# Reading a minibinder interface on a DUF1508 protein

The surface covered by the binder centred on a helix of the target, with adjoining loops and strand residues around it. It mixed basic and polar side chains with exposed hydrophobic ones. The target was a DUF1508 domain-containing protein from unclassified Candidatus Gracilibacteria, and the binder was a 63-residue helical miniprotein.

Target sequence: MYKFRVSLSESKYYYFVLFSETGKVVLNSALYRTLQAVRKAMVSVKYNSSDDLKFEKIESNEKYFFTLKAGNDQIIGTSENYDSLKEVEEAIEGFKTNVGNSEVEENFSDKGWFCK

Starting binder: MSYMDKIMIDLLEDFLETSKNETRKAIAQRLLDKMKNGEKLTEREVQAMVKNVVDGPDDALQQ

Here is the predicted structure of the unmutated complex.
Amino acid sequence: MYKFRVSLSESKYYYFVLFSETGKVVLNSALYRTLQAVRKAMVSVKYNSSDDLKFEKIESNEKYFFTLKAGNDQIIGTSENYDSLKEVEEAIEGFKTNVGNSEVEENFSDKGWFCK
Amino acid sequence: MSYMDKIMIDLLEDFLETSKNETRKAIAQRLLDKMKNGEKLTEREVQAMVKNVVDGPDDALQQ
């Protein structure tokens, strides 16, 4: 089962990391200023993953990775680097197969900032 | 109900309180009622939530 971990940075930005069932990082989110913004980003990731057009496969400097876009064309997150396009394609397929049954862990103080 | 479902309910409730788009609010209200009744959203209903509430042009997330 894949797992989202929502965190609050020292700079007061919210973000999530999506982990595979083996604990490998699958996706690193953008930075968001509010808890509700990062929560929207998680929902967007979970449900835009069924649309192949939301994934963009990128090669840069002999490294391969993908980005995932929301329906409003904002990039929600970026994968780790892989050694080949085939590995990126396999990572996307694993993502699409597993993200629907993911868990969420919000890993920050319950006394977190109430930012607007 | 999963933690993600609770998040989705919170997002729908917030949208209903803050949005001025009556068409999208009607969609959000219908989805919220269904989830609070313990029903599972269909794939099309989830897509409607994402399109109208989560990724909507007037409610785009800012970084």

All structures and binding effects described here came from computation, and none was measured. Every mutation was made in the binder, and each variant was compared with the parent sequence, meaning the best design up to that point.

## 1. I7D and V50I

Ile7, in the binder's first helix, packed against target Arg39, while Val50, in its third helix, lay against target Tyr47. Mutating both was predicted to destabilize the complex severely, and no reliable binding mode emerged. Aspartate may have been a poor substitute for a hydrocarbon side chain even beside an arginine, although V50I could also have contributed.

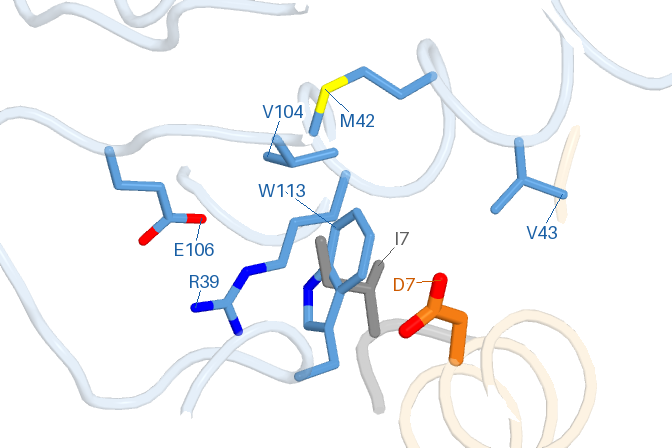
I7D near target Arg39, Val43 and Val104, with the old side chain gray, the new one orange and target residues blue. The close-ups each come from a single predicted structure, whose polar contacts are dashed; the discussion ignores those that don't recur across predictions.

## 2. L11M and V46Y

Binder Leu11 rested on the target helix at Gln36, Arg39 and Lys40, and binder Val46 touched target Tyr47. The variant was predicted to bind more weakly. Met11 shifted to Lys40 and Val43, while Tyr46 stayed on Tyr47. Binder Asp14 gained a hydrogen bond to target Gln36, and binder Gln47 reached Tyr47. Losing leucine's fit against Gln36 and Arg39 may have outweighed these gains, but the tyrosine's effect could not be separated.

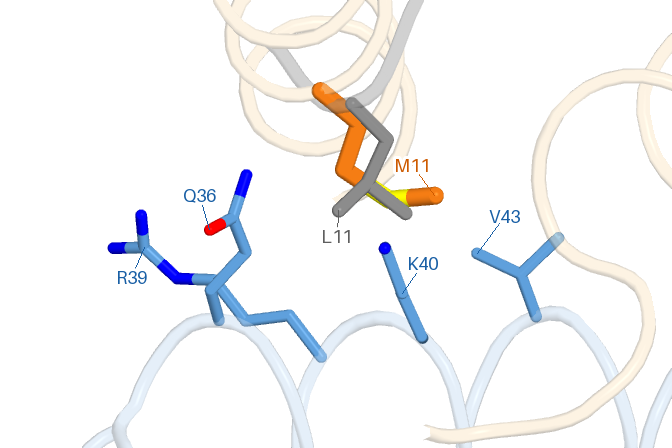
L11M with target Gln36, Arg39, Lys40 and Val43.

## 3. Q47D and Q63L

Gln47, in the binder's third helix, had no consistent partner, and the terminal Gln63 packed on target Ala30. The score was essentially unchanged, so the parent sequence stayed. Asp47 packed and hydrogen-bonded with target Tyr47, and binder Asp55 added a backbone hydrogen bond to target Asn72. However, Leu63 only grazed target Leu31, and binder Leu61 left target Tyr32. Gains and losses may have cancelled.

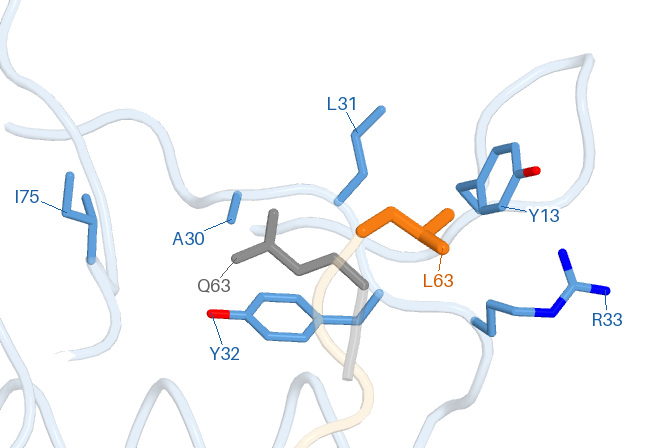
Q63L with target Ala30, Leu31, Tyr32 and Ile75.

## 4. M4A and D55T

Met4, in the binder's first helix, brushed target Val43, Lys46 and Val104. Asp55, in the third, hydrogen-bonded to target Ser44, Asn48 and the Gly71 backbone, and packed on Ala70 and Gly71. This variant was inferior by the score and could not be placed with confidence. Threonine, neutral and shorter in reach, probably could not reproduce the carboxylate's network, though M4A remained a possible cause.

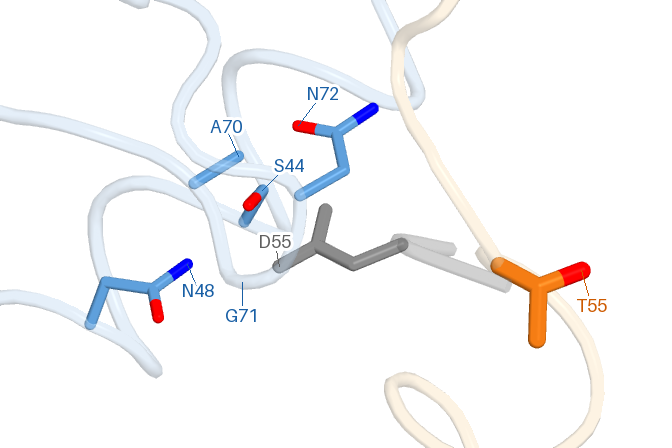
D55T with target Ser44, Asn48, Ala70 and Gly71.

## 5. Y3R and D10S

In the binder's first helix, Tyr3 packed on target Val104 and Glu106 and hydrogen-bonded to the latter, while Asp10 formed a salt bridge with target Arg39. The pair was predicted to bind more tightly and became the parent sequence. Arg3 kept the Val104 contact, and Ser10 hydrogen-bonded to target Gln36 through both side chain and backbone. Those bonds, or a positive charge near Glu106, may have more than repaid the lost salt bridge.

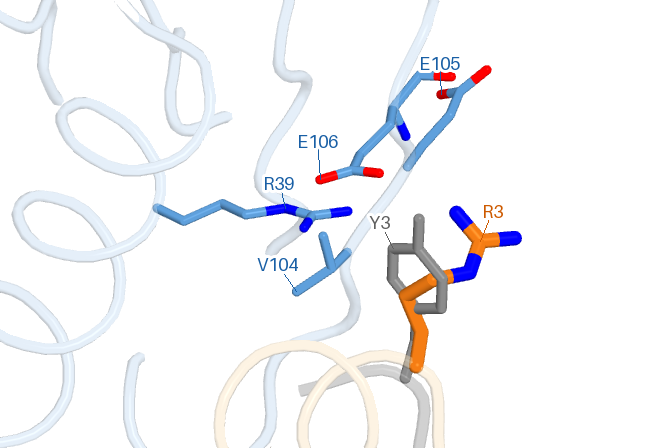
Y3R with target Arg39, Val104 and Glu106.

## 6. L61I

Leu61, in the binder's tail, now made only glancing contact with target Gln74. Isoleucine left predicted binding about the same and was not kept. It packed on target Tyr13 and formed a backbone-to-backbone hydrogen bond with Leu31. The tail apparently had alternative resting places of similar value.

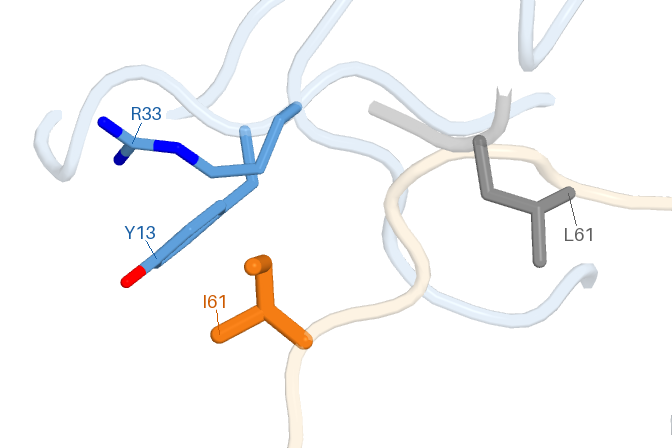
L61I with target Tyr13 and Arg33, the old binder superposed on the new pose.

## 7. L11R

Binder Leu11 still lay across target Gln36, Arg39 and Lys40. With arginine there, the variant was far inferior by the score and had no dependable docked structure. The long stems of arginine and lysine offer nonpolar surface, but their tips are positive, so an incoming arginine was probably repelled by the target's pair.

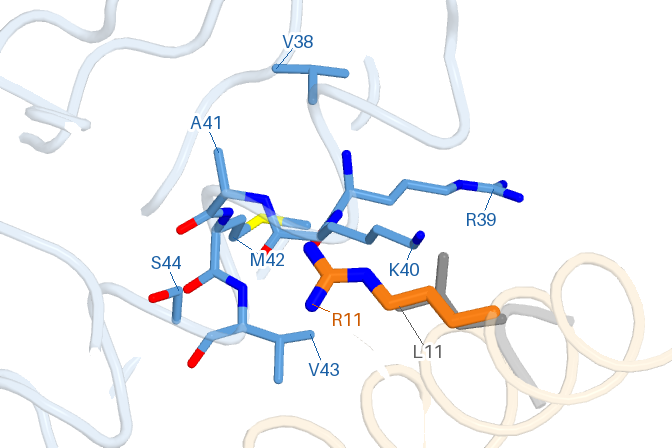
L11R near target Arg39, Lys40 and Val43, the variant superposed on the parent's pose.

## 8. M8K

Met8, in the binder's first helix, lightly touched target Val43 and Tyr47. Lysine was predicted to stabilize the complex and was carried forward. Lys8 merely skimmed Val43, while binder Gln47 took over packing on target Tyr47 from binder Val46. These contacts did not clearly explain the gain, though a charged side chain may suit a peripheral position.

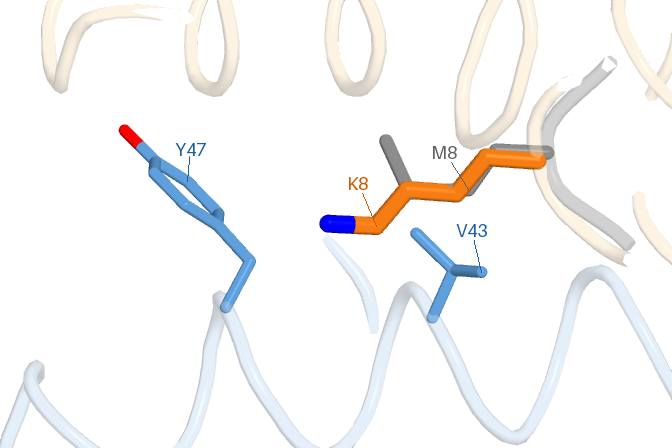
M8K with target Val43 and Tyr47.

## 9. L11K

This mutation put lysine in place of binder Leu11, which packed on target Gln36, Arg39 and Lys40. Predicted binding was much weaker, and the model found no convincing arrangement. Together with L11R, this suggested that the basic patch resisted a positive charge, whichever side chain carried it.

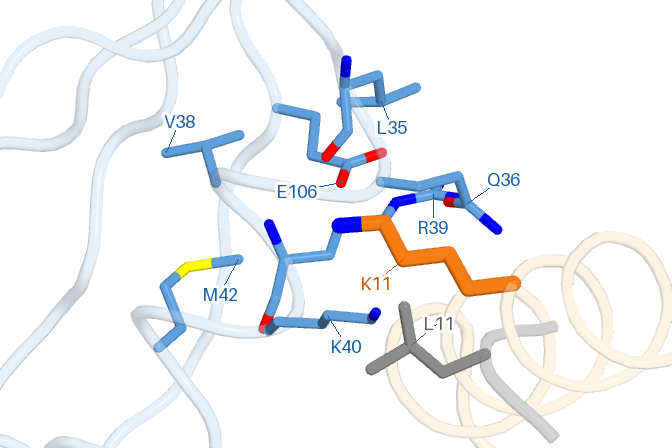
L11K near target Gln36, Arg39 and Lys40, the variant superposed on the parent's pose.

## 10. V53T and A60L

Val53, in the binder's third helix, just reached target Lys40, and Ala60, in the tail, just reached target Asn72. The mutations were predicted to destabilize the complex strongly. Thr53 remained marginal at Lys40 and Leu60 grazed target Gln74, but binder Val54 lost its packing on target Val43 and Ser44. The damage may therefore have been indirect, through a neighbour's fit.

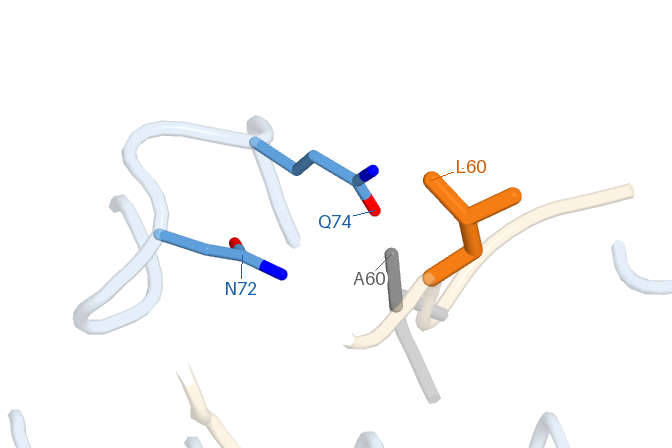
A60L with target Asn72 and Gln74.

## 11. L11F and L61I

Binder Leu11 covered target Gln36, Arg39 and Lys40, and binder Leu61 now also leaned on Lys40. The variant scored level with the parent sequence, which was retained. Phe11 kept leucine's partners and added target Val43, while Ile61 settled against target Tyr13, Leu31, Tyr32 and Arg33. Among other shifts, binder Val54 lost Val43 and binder Ser10 lost its backbone bond to Gln36. Since L61I alone had been neutral, position 11 seemed to tolerate an aromatic ring.

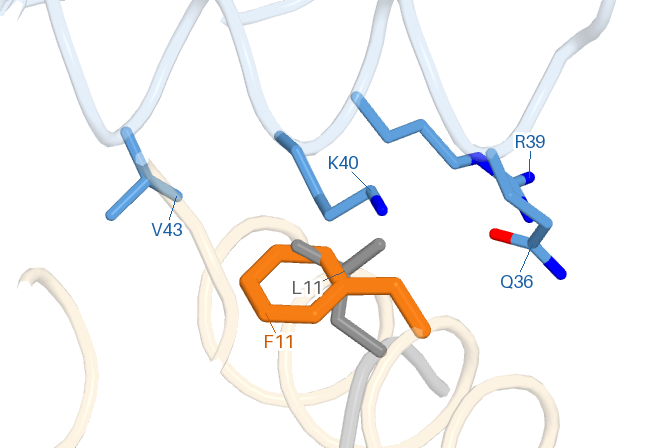
L11F with target Gln36, Arg39, Lys40 and Val43.

## 12. D55L and L61S

Binder Asp55 held its hydrogen bonds to target Ser44, Asn48 and Gly71, and binder Leu61 packed on target Lys40. The variant was predicted to bind far more weakly, with no trustworthy pose. A leucine side chain cannot accept hydrogen bonds, so it probably left that polar site unsatisfied. Serine also removed nonpolar bulk from the tail.

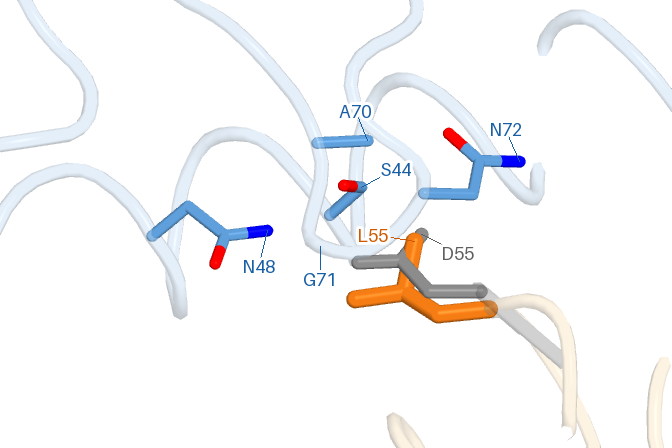
D55L near target Ser44, Asn48 and Gly71, the variant superposed on the parent's pose.

## 13. R3F and M4K

Near the binder's amino terminus, Arg3 packed on target Val104 and Met4 on target Lys46. The result was markedly inferior by the score. Phe3 contacted target Val104 and Glu106. Lys4 reached Val104 and hydrogen-bonded to the target's Ser102 backbone, but its charge sat close to Lys46. That repulsion was a plausible cause, as was removing a positive charge near Glu106.

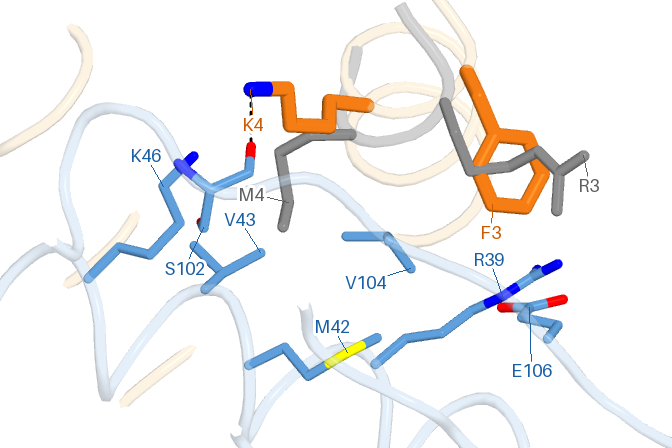
M4K and R3F with target Lys46, Ser102, Val104 and Glu106.

## 14. V46L and D55E

Binder Val46 now scarcely met target Tyr47, while binder Asp55 bonded to target Ser44, Asn48 and Gly71. Lengthening both side chains was predicted to stabilize the complex, and this variant became the parent sequence. Leu46 packed on Tyr47, and Glu55 preserved the hydrogen bonds, although binder Val54 lost contact with Ser44. Leucine's extra reach may have helped, or glutamate may have met its partners more comfortably.

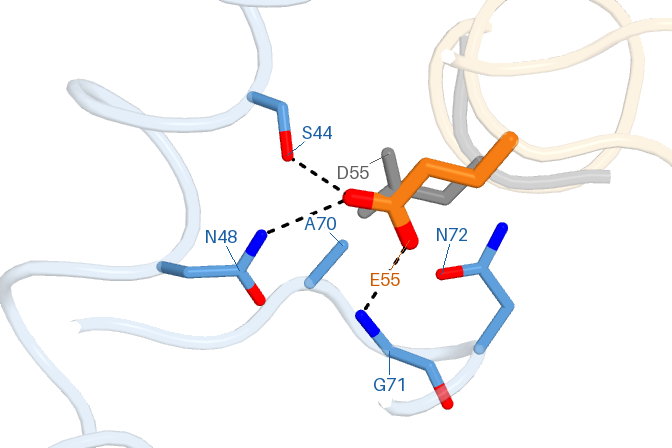
D55E with target Ser44, Asn48, Ala70 and Gly71.

## 15. I7E

Binder Ile7 lay against target Arg39 and Val104. Glutamate was predicted to weaken binding greatly, and no credible complex was modelled. This lone mutation supported the suspicion raised by I7D: the site apparently needed isoleucine's nonpolar packing more than a countercharge for Arg39. The nearby target Glu106 may also have opposed an acid.

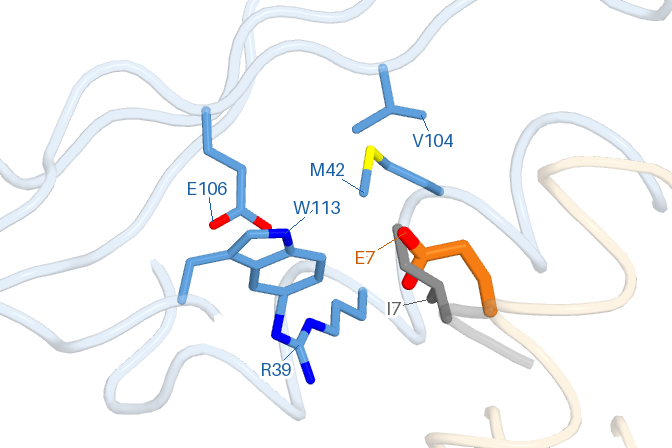
I7E with target Arg39, Met42, Val104 and Glu106.

## 16. E55D and L61D

Binder Glu55 hydrogen-bonded to target Ser44, Asn48 and Gly71, and binder Leu61 packed on target Lys40 and Ala41. The double aspartate variant was inferior by the score. Asp55 made the same hydrogen bonds, but Asp61 found no lasting partner. Lost tail packing offered the more visible explanation, although shortening residue 55 could have mattered too.

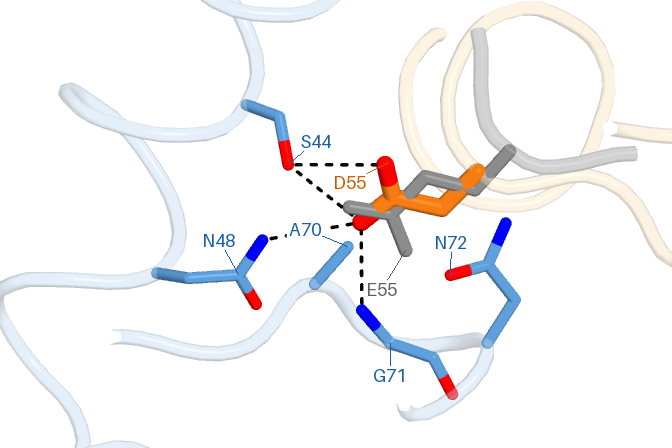
E55D with target Ser44, Asn48, Ala70 and Gly71.

## 17. I7L and V50I

Binder Ile7 touched target Arg39 and Val104, and binder Val50 touched target Tyr47. These two conservative mutations were predicted to destabilize the complex substantially. Both new residues kept the same partners, and binder Met4 and Lys8 even gained packing on target Val43. The contacts did not account for the loss, which may have reflected side-chain shape.

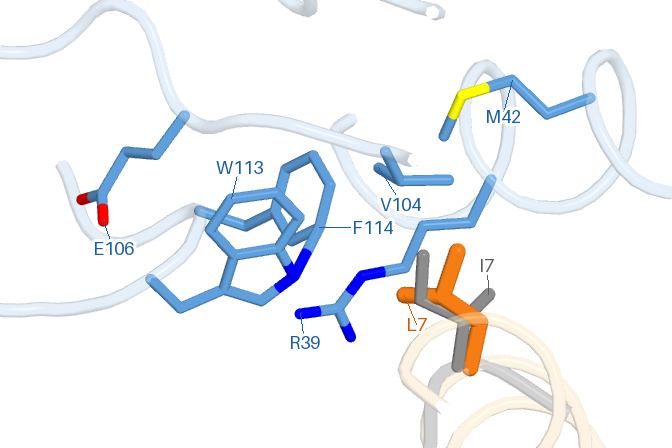
I7L with target Arg39, Met42, Val104 and Glu106.

## 18. V54N

Val54, in the binder's third helix, packed on target Lys40 and Val43. With asparagine, the variant was predicted to bind much more weakly, and its placement became uncertain. An amide pressed against nonpolar surface gives up water without gaining hydrogen bonds, which probably made it costly here.

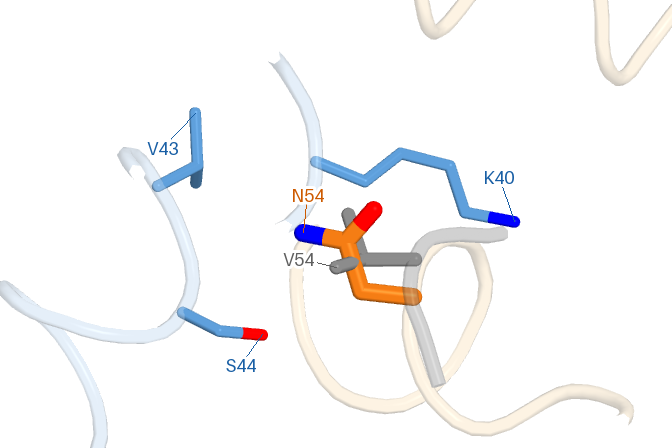
V54N with target Lys40, Val43 and Ser44.

## 19. I7L and Q47M

Binder Ile7 rested on target Arg39 and Val104, and binder Gln47 on target Tyr47. The variant was far inferior by the score. Leu7 and Met47 retained those partners, so the contacts again gave no explanation. I7L was shared with variant 17, hinting that isoleucine's branching mattered, but it was never tested alone.

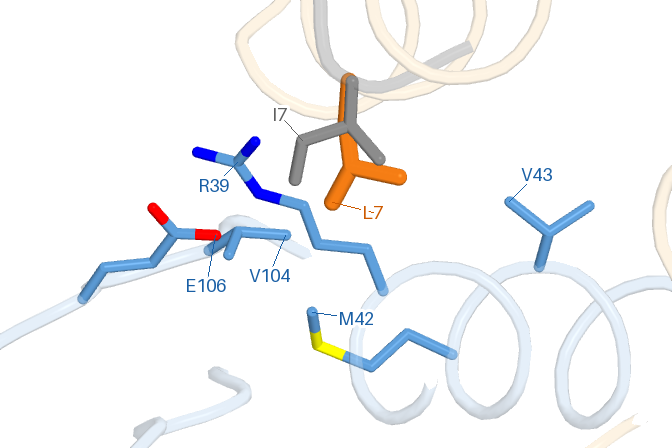
I7L with target Arg39, Val43 and Val104.

## The resulting design

The best design was variant 14, carrying Y3R, M8K, D10S, V46L and D55E. It was predicted to bind far more tightly than the starting binder, with a confidently modelled interface. That model included salt bridges from binder Arg3 to target Glu106 and from binder Asp59 to target Lys40.

Final binder: MSRMDKIKISLLEDFLETSKNETRKAIAQRLLDKMKNGEKLTERELQAMVKNVVEGPDDALQQ

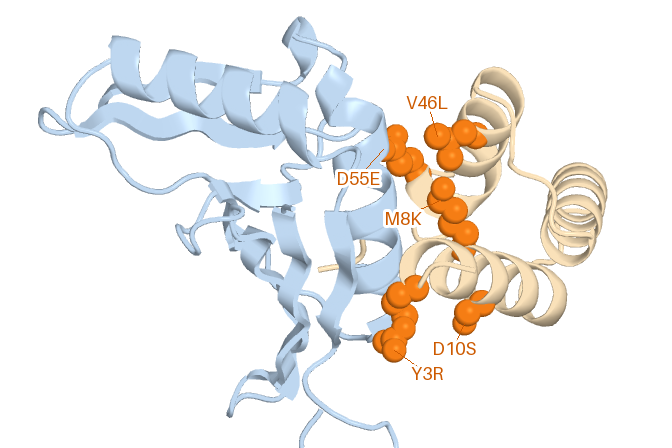
The whole final complex, with the target pale blue, the binder pale orange and side chains that differ from the start as orange spheres.

## What this target wants from a binder

The predictions favored nonpolar side chains at binder positions 7, 11 and 54, covering target Val43, Val104 and the stems of Arg39 and Lys40. Isoleucine fared best at 7, leucine or phenylalanine at 11, and valine at 54. Binder Leu46, Gln47 and Val50 gathered around target Tyr47, and the tail did best with leucine or isoleucine at 61.

Among polar contacts, the predictions favored a carboxylate at binder position 55, facing target Ser44, Asn48 and the Gly71 backbone. They also favored binder Arg3 near target Glu106 together with binder Ser10 at target Gln36, and lysine at the peripheral position 8.

The clearest things to avoid were an acid at binder position 7, a positive charge at 11 and a polar amide at 54. Paired mutations also cautioned against leucine at 7, lysine at 4 beside target Lys46, threonine at 53 combined with leucine at 60, and removing the carboxylate at 55.